Scientist: The target is interleukin 17c from Percomorphaceae: MTWASLHMILLGSLLILSDHTSSAKKVSCISEDKLTKRTGGFLRKYWNKTSLSKILDAPQDAGTCEQAAMEMNGAVSSRALSPWRFHLDRDENRFPIEISFAECLCEGCIIKKRHEMAYNSVLVFAELMVLKKTPCPYDPTQHVVRKEFIKVPVACTCVVPKYAK

The starting binder is a nanobody: QVQLVETGGGLVQPGGSLRLSCTASGYTFSVYSMNWVRQAPGKGLEWLSGISGSGRSTYYVDSVKGRFTISRDNAKNTLYLQMNSLQPDDTAVYFCARSGGFPGGKGGLDYWGQGTQVTVSS

The predicted pose of the binder on its target:
Amino acid sequence: MTWASLHMILLGSLLILSDHTSSAKKVSCISEDKLTKRTGGFLRKYWNKTSLSKILDAPQDAGTCEQAAMEMNGAVSSRALSPWRFHLDRDENRFPIEISFAECLCEGCIIKKRHEMAYNSVLVFAELMVLKKTPCPYDPTQHVVRKEFIKVPVACTCVVPKYAK
Amino acid sequence: QVQLVETGGGLVQPGGSLRLSCTASGYTFSVYSMNWVRQAPGKGLEWLSGISGSGRSTYYVDSVKGRFTISRDNAKNTLYLQMNSLQPDDTAVYFCARSGGFPGGKGGLDYWGQGTQVTVSS
Repeated sequence: MTWASLHMILLGSLLILSDHTSSAKKVSCISEDKLTKRTGGFLRKYWNKTSLSKILDAPQDAGTCEQAAMEMNGAVSSRALSPWRFHLDRDENRFPIEISFAECLCEGCIIKKRHEMAYNSVLVFAELMVLKKTPCPYDPTQHVVRKEFIKVPVACTCVVPKYAK
Repeated sequence: QVQLVETGGGLVQPGGSLRLSCTASGYTFSVYSMNWVRQAPGKGLEWLSGISGSGRSTYYVDSVKGRFTISRDNAKNTLYLQMNSLQPDDTAVYFCARSGGFPGGKGGLDYWGQGTQVTVSS
């Protein structure tokens, strides 16, 4: 701090603001070991209790809308009027790294074994909490981890189209 | 906020090739089906191709089948359109667009990019 009666307060204010700014803007970086512990705890306490972790029973790969329309038996995803399959989505920066996403098989809906284009198949979403990691801006060997809610497609449903398109 | 940005347009001679890219941000890219749509001068919008969120299912309008290939890289949040054997009537502004269901225009396209100009002329 310059200390003549004229100048010292200004430098002290800058140091205080810098310290506050650094403290307020400092992200919480964690090591790889702490990342493993935090994400493991999250998966055990949260994800082990969700039905999404149990949806990975075999994707019955009908492959096409036509195949789904002919079969319409077995799992709910295959008997739905808007049939869907599951695909395993992988994101190395998300915990859990792998999540099953629904994908609609048909553009329209299957009604009495016919593909009816007067209706639409749309995804149904659930909002689920995940952890996301990004590199620490100050140390590339460390991570920043945050909670994030994402929309996960869990099924398809049959709807009337929106009027305008 | 959702943002889609197309790149890769330009001038090309008939019979040539271009690869368009569309970079997505502001949402979980792999959840949503993606589409390419074009608008030729003085014409309406024409849906060309769609791809499921996983990338396993692809769809094309008949006029581009065999010449255009849609693909995506979910790790890079990027959608692609490889265009081969280009003809003058492929001249248009090309848009990428997101759909919330089946890949295709009939279910509605909720977010669009700004478009990139492709010009095919000698």

Where do they meet?

Colleague: Mostly along the target's strands. The nanobody's CDR1 lies against target D89, F101, F125 and P153, CDR2 meets R85, H87 and E103, and CDR3 covers the loop from L105 to E107. Numbering is sequential along each chain, not by antibody convention. All structures and effects on binding here are predicted, not measured.

Scientist: The first step changes the binder by V31F, G101R and K106L. V31 rests on target F101, F125 and P153, G101 grazes S121 and L123, and K106 lies against E107. What happens?

Colleague: This is expected to hurt badly, so the start remains the working design. No reliable binding arrangement emerges, leaving no contacts to explain the loss.

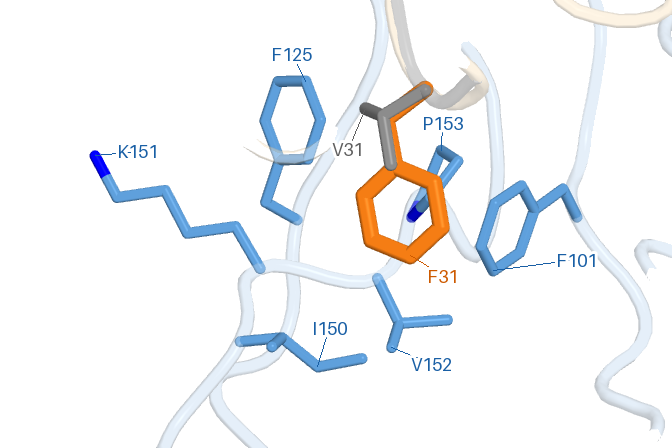
V31F is overlaid on the earlier pose near target F101, F125 and P153, with the old side chain gray, the new orange and target residues blue. The close-ups each come from a single predicted structure, whose polar contacts are dashed; some don't hold up in repeat predictions, and the text doesn't count them.

Scientist: What about Y32Q, G101Q and G108W? Binder Y32 contacts target F125, G101 skims S121 and L123, and G108 has no lasting partner.

Colleague: These are expected to hurt greatly. The binder cannot be placed with confidence. Both steps replace G101, so its small size or flexibility may matter, but neither isolates it.

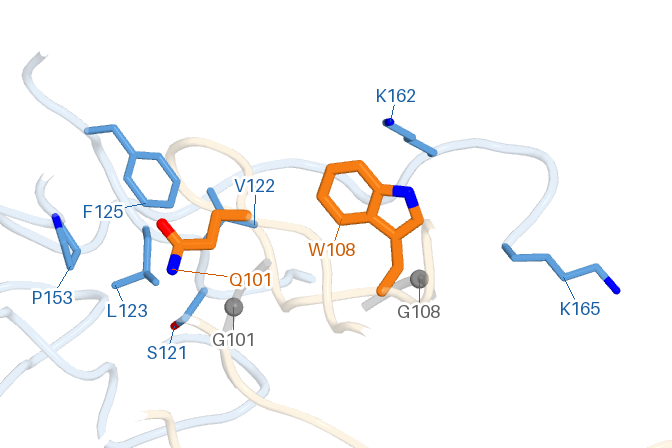
G108W and G101Q are overlaid on the earlier pose near target S121, L123 and K162.

Scientist: Next come G100T and G107Y in CDR3. G100 brushes target L123 and F125, while G107 makes no consistent contact.

Colleague: The pair is expected to help greatly, and both enter the working design. Binder T100 forms a hydrogen bond with target L123, backbone to backbone, and Y107 settles against N120, V122 and P161. The binder shifts, losing its S52 hydrogen bond to target E103. Threonine may steady an extended backbone while tyrosine covers a partly nonpolar patch, though their contributions cannot be separated.

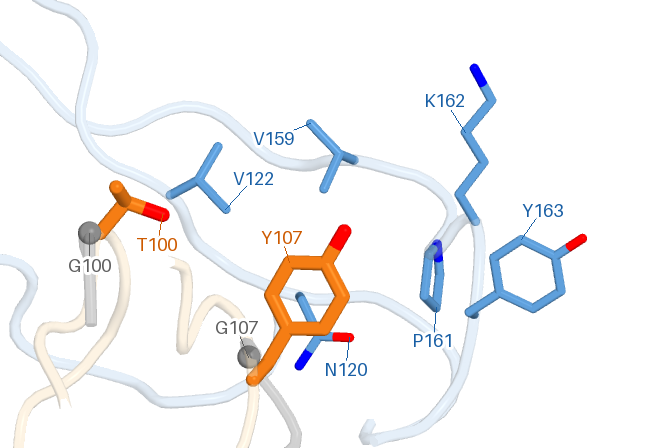
G107Y and G100T appear with target N120, V122 and P161.

Scientist: And V31F with S57N? Binder V31 sits against target F101, F125 and P153, and S57 hydrogen-bonds to R85.

Colleague: That is expected to hurt severely. The binder moves, F31 contacts target F101 and K151 but leaves F125 and P153, and N57 only grazes R85. The ring may be too bulky for valine's place.

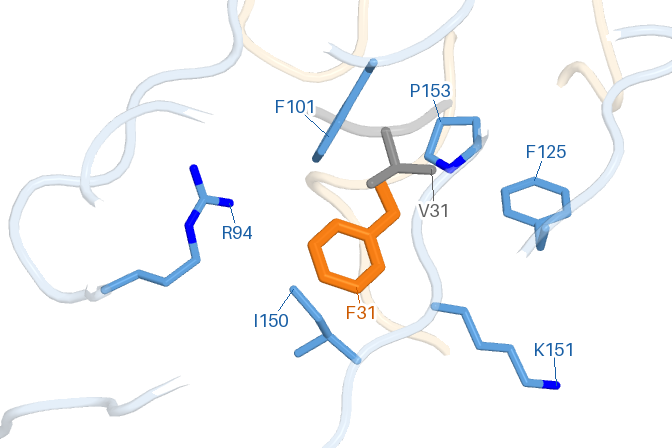
V31F is shown near target F101, F125, K151 and P153.

Scientist: Suppose V31F, on that same hydrophobic patch, comes with R56S. Binder R56 sits near target R85, another positive charge.

Colleague: This too is expected to hurt badly. F31 spreads over target F101 and I150 through P153 but loses F125, while S56 lightly meets R85, H87 and E103. Any relief of charge repulsion seems outweighed, perhaps by a poorer fit at position 31.

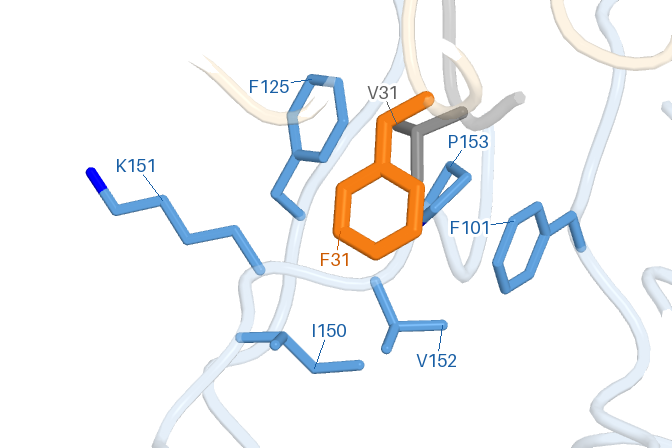
V31F is shown with target F101, F125 and I150 through P153.

Scientist: Then V31I with R56S, replacing the same valine and the same arginine?

Colleague: It is expected to hurt, though less. Binder I31 keeps target F101, F125 and P153 and adds K151, while S56 skims R85 and E103. With R56S shared between these steps, isoleucine appears better tolerated than phenylalanine. The remaining loss could come from either change.

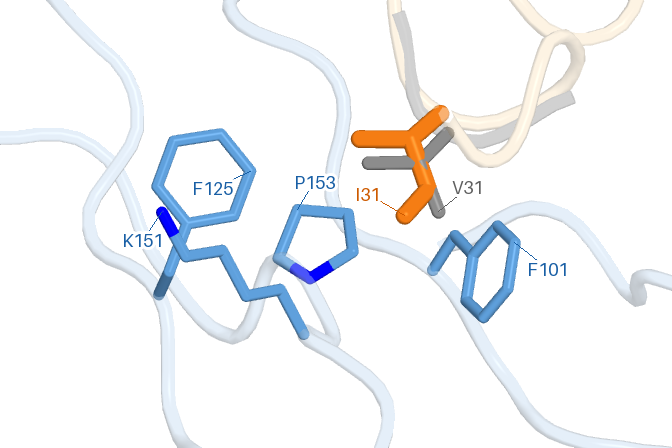
V31I appears among target F101, F125, K151 and P153.

Scientist: How do Y32F, G53Q and S57N fare? Binder Y32 leans on target F125, G53 scarcely reaches E103, and S57 hydrogen-bonds to R85.

Colleague: They are expected to help, and all join the working design. F32 retains target F125, and N57 bonds to R85. Q53 lies against target H87 and E103 and hydrogen-bonds to the backbone of A102, although binder S54 loses its bonds to E103. Glutamine plausibly fills space that glycine leaves empty, but the credit belongs to the set.

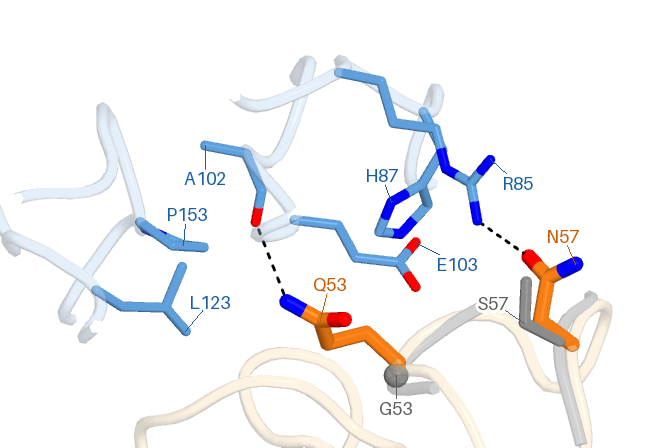
G53Q and S57N are shown with target R85, H87, A102 and E103.

Scientist: Now F32L and G104A. Binder F32 rests on target F125, and G104 brushes E107.

Colleague: Together they are expected to hurt considerably. L32 still meets target F125 and A104 still brushes E107, but binder Y107 loses P161. The local contacts explain little. An aromatic ring may suit F125 better, or alanine may reshape CDR3.

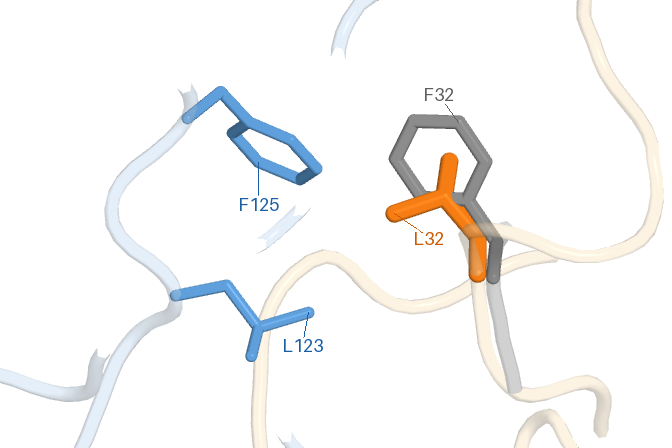
F32L is shown beside target L123 and F125.

Scientist: What of S54D, Y59K and K106R? Binder S54 contacts target H87, Y59 grazes R85, and the backbone of K106 hydrogen-bonds to E107.

Colleague: The combination is expected to hurt badly, and it yields no dependable complex. Aspartate near target E103 or lysine near R85 could bring like charges together, but that is conjecture.

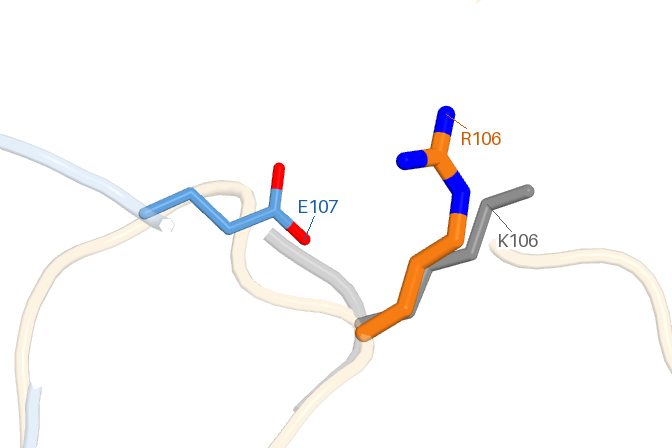
K106R is overlaid on the earlier pose beside target E107.

Scientist: Take V31Y, S52H and S54N. Binder V31 now nestles against target F101, F125, K151 and P153, S52 skims E103, and S54 meets H87.

Colleague: These are expected to hurt severely, with the binder's placement left uncertain. Another large ring at position 31 fits the crowding idea, though the larger CDR2 residues could also contribute.

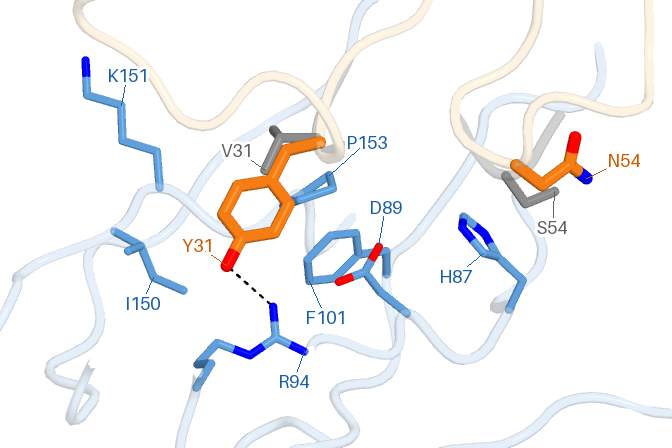
V31Y and S54N appear with target H87, F101, K151 and P153.

Scientist: And S52H with F102V? Binder S52 has that faint contact with target E103, while F102 covers L105, C106 and E107.

Colleague: This step is expected to hurt greatly. There is no trustworthy pose to inspect. Valine may cover too little of the target loop, or histidine may crowd CDR2.

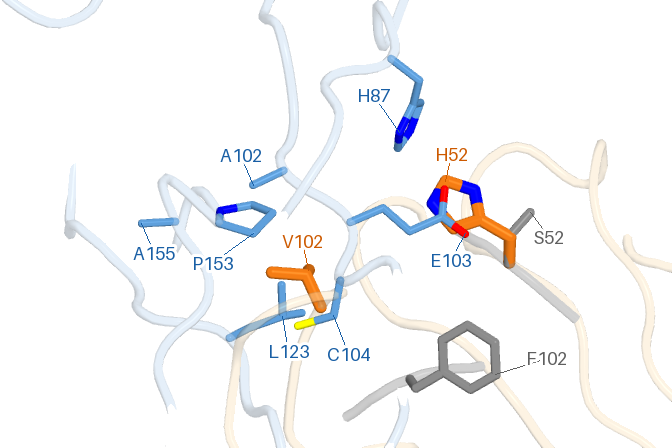
F102V and S52H are overlaid on the earlier pose near target H87, E103 and C104.

Scientist: Next are V31F, T100A and Y107S. Binder V31 occupies its hydrophobic patch, and T100 pairs with the backbone of target L123. Y107 lies on target N120, V122 and P161 and hydrogen-bonds to the backbone of K162.

Colleague: They are expected to hurt badly. The binder shifts, none of the new residues holds a lasting contact, and binder N57 loses its bond to target R85. Disturbing CDR1 and CDR3 together probably removes too much support.

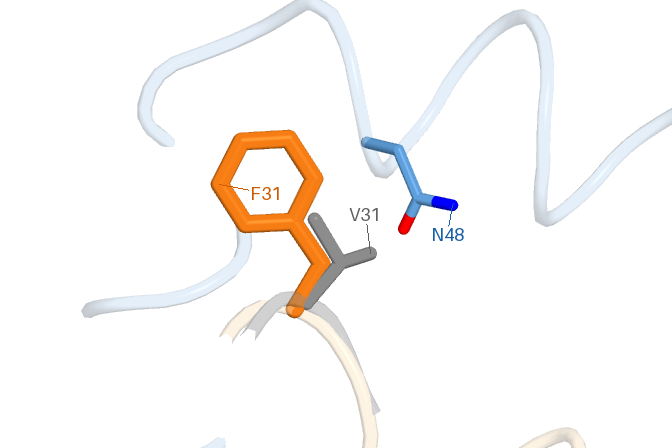
V31F is shown near target N48, with the old binder laid onto the new pose.

Scientist: What about F102I and K106R? Binder F102 spans target L105 to E107, and K106 bonds to E107 through its backbone.

Colleague: Although hydrophobicity and charge are conserved, the pair is expected to hurt severely. No convincing arrangement results. As with valine, a branched side chain may substitute poorly for the flat ring at 102, but K106R could also be responsible.

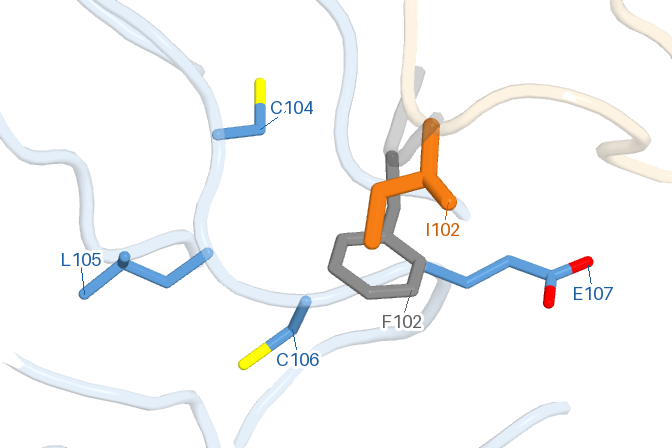
F102I appears beside target C104, L105, C106 and E107.

Scientist: Consider Q53V and Y107Q. Binder Q53 engages target H87, A102 and E103, and Y107 engages N120, V122, P161 and K162.

Colleague: That is expected to hurt greatly, and the modelled placement is unreliable. Valine lacks glutamine's reach and hydrogen-bonding amide, and glutamine lacks tyrosine's broad face, so either loss may matter.

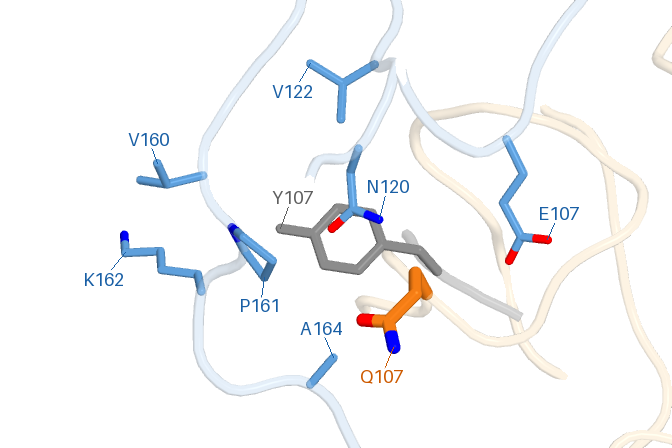
Y107Q is shown with target N120, V122, P161 and K162.

Scientist: And F32Y, T100E and Y107S? Binder F32 meets target F125, T100 bonds to the L123 backbone, and Y107 covers the patch around P161.

Colleague: These are expected to hurt, so the working design stands. Y32 keeps target F125. E100 keeps the L123 bond, contacts V122 and forms a salt bridge with K162, and the backbone of binder G105 gains a bond to target E107. S107, however, only brushes target N120, Y163 and A164. The new interactions may partly offset losing the ring.

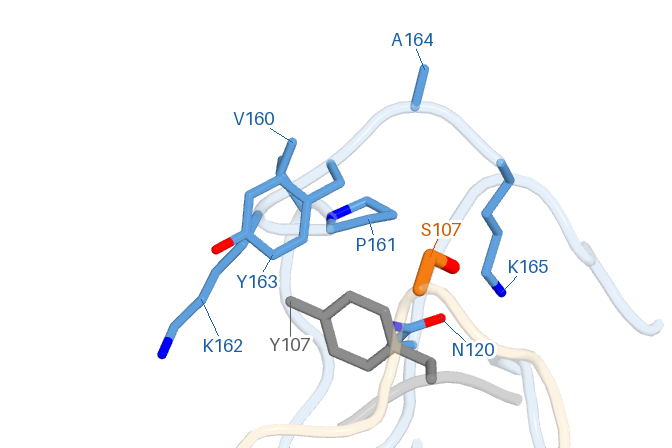
Y107S appears with target N120, P161, K162, Y163 and A164.

Scientist: Which design comes out best overall?

Colleague: The one carrying Y32F, G53Q, S57N, G100T and G107Y. Together these are expected to help greatly over the start, and the interface is confidently predicted. Its sequence is: QVQLVETGGGLVQPGGSLRLSCTASGYTFSVFSMNWVRQAPGKGLEWLSGISQSGRNTYYVDSVKGRFTISRDNAKNTLYLQMNSLQPDDTAVYFCARSTGFPGGKYGLDYWGQGTQVTVSS

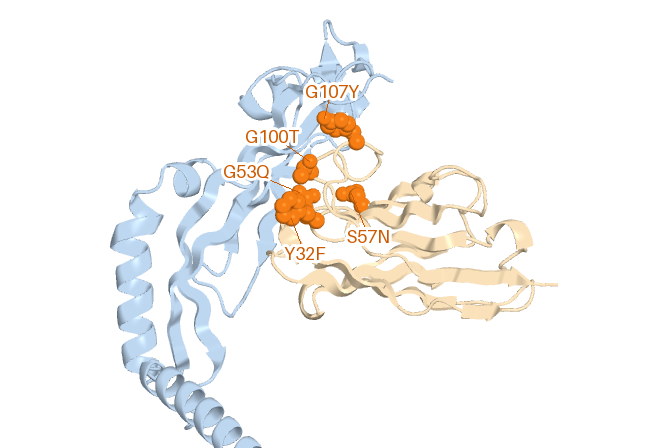
The whole final complex shows the target in pale blue, the binder in pale orange and side chains differing from the start as orange spheres.

Scientist: So what does this target want from a binder?

Colleague: In CDR1, the predictions favor compact valine at 31 against target F101, F125 and P153, an aromatic at 32 on F125, and S30 hydrogen-bonding to D89. In CDR2 they favor neutral polar side chains, with Q53 reaching target H87, A102 and E103, N57 bonding to R85, and small serines at binder positions 52 and 54.

In CDR3 they favor a backbone at 100 that pairs with target L123, phenylalanine at 102 over the L105 to E107 loop, and tyrosine at 107 against N120, V122 and P161. They disfavor large rings at binder position 31, loss of the aromatics at 32, 102 or 107, and replacement of G101 or K106. Because every change comes with others, these preferences for single positions remain inferences.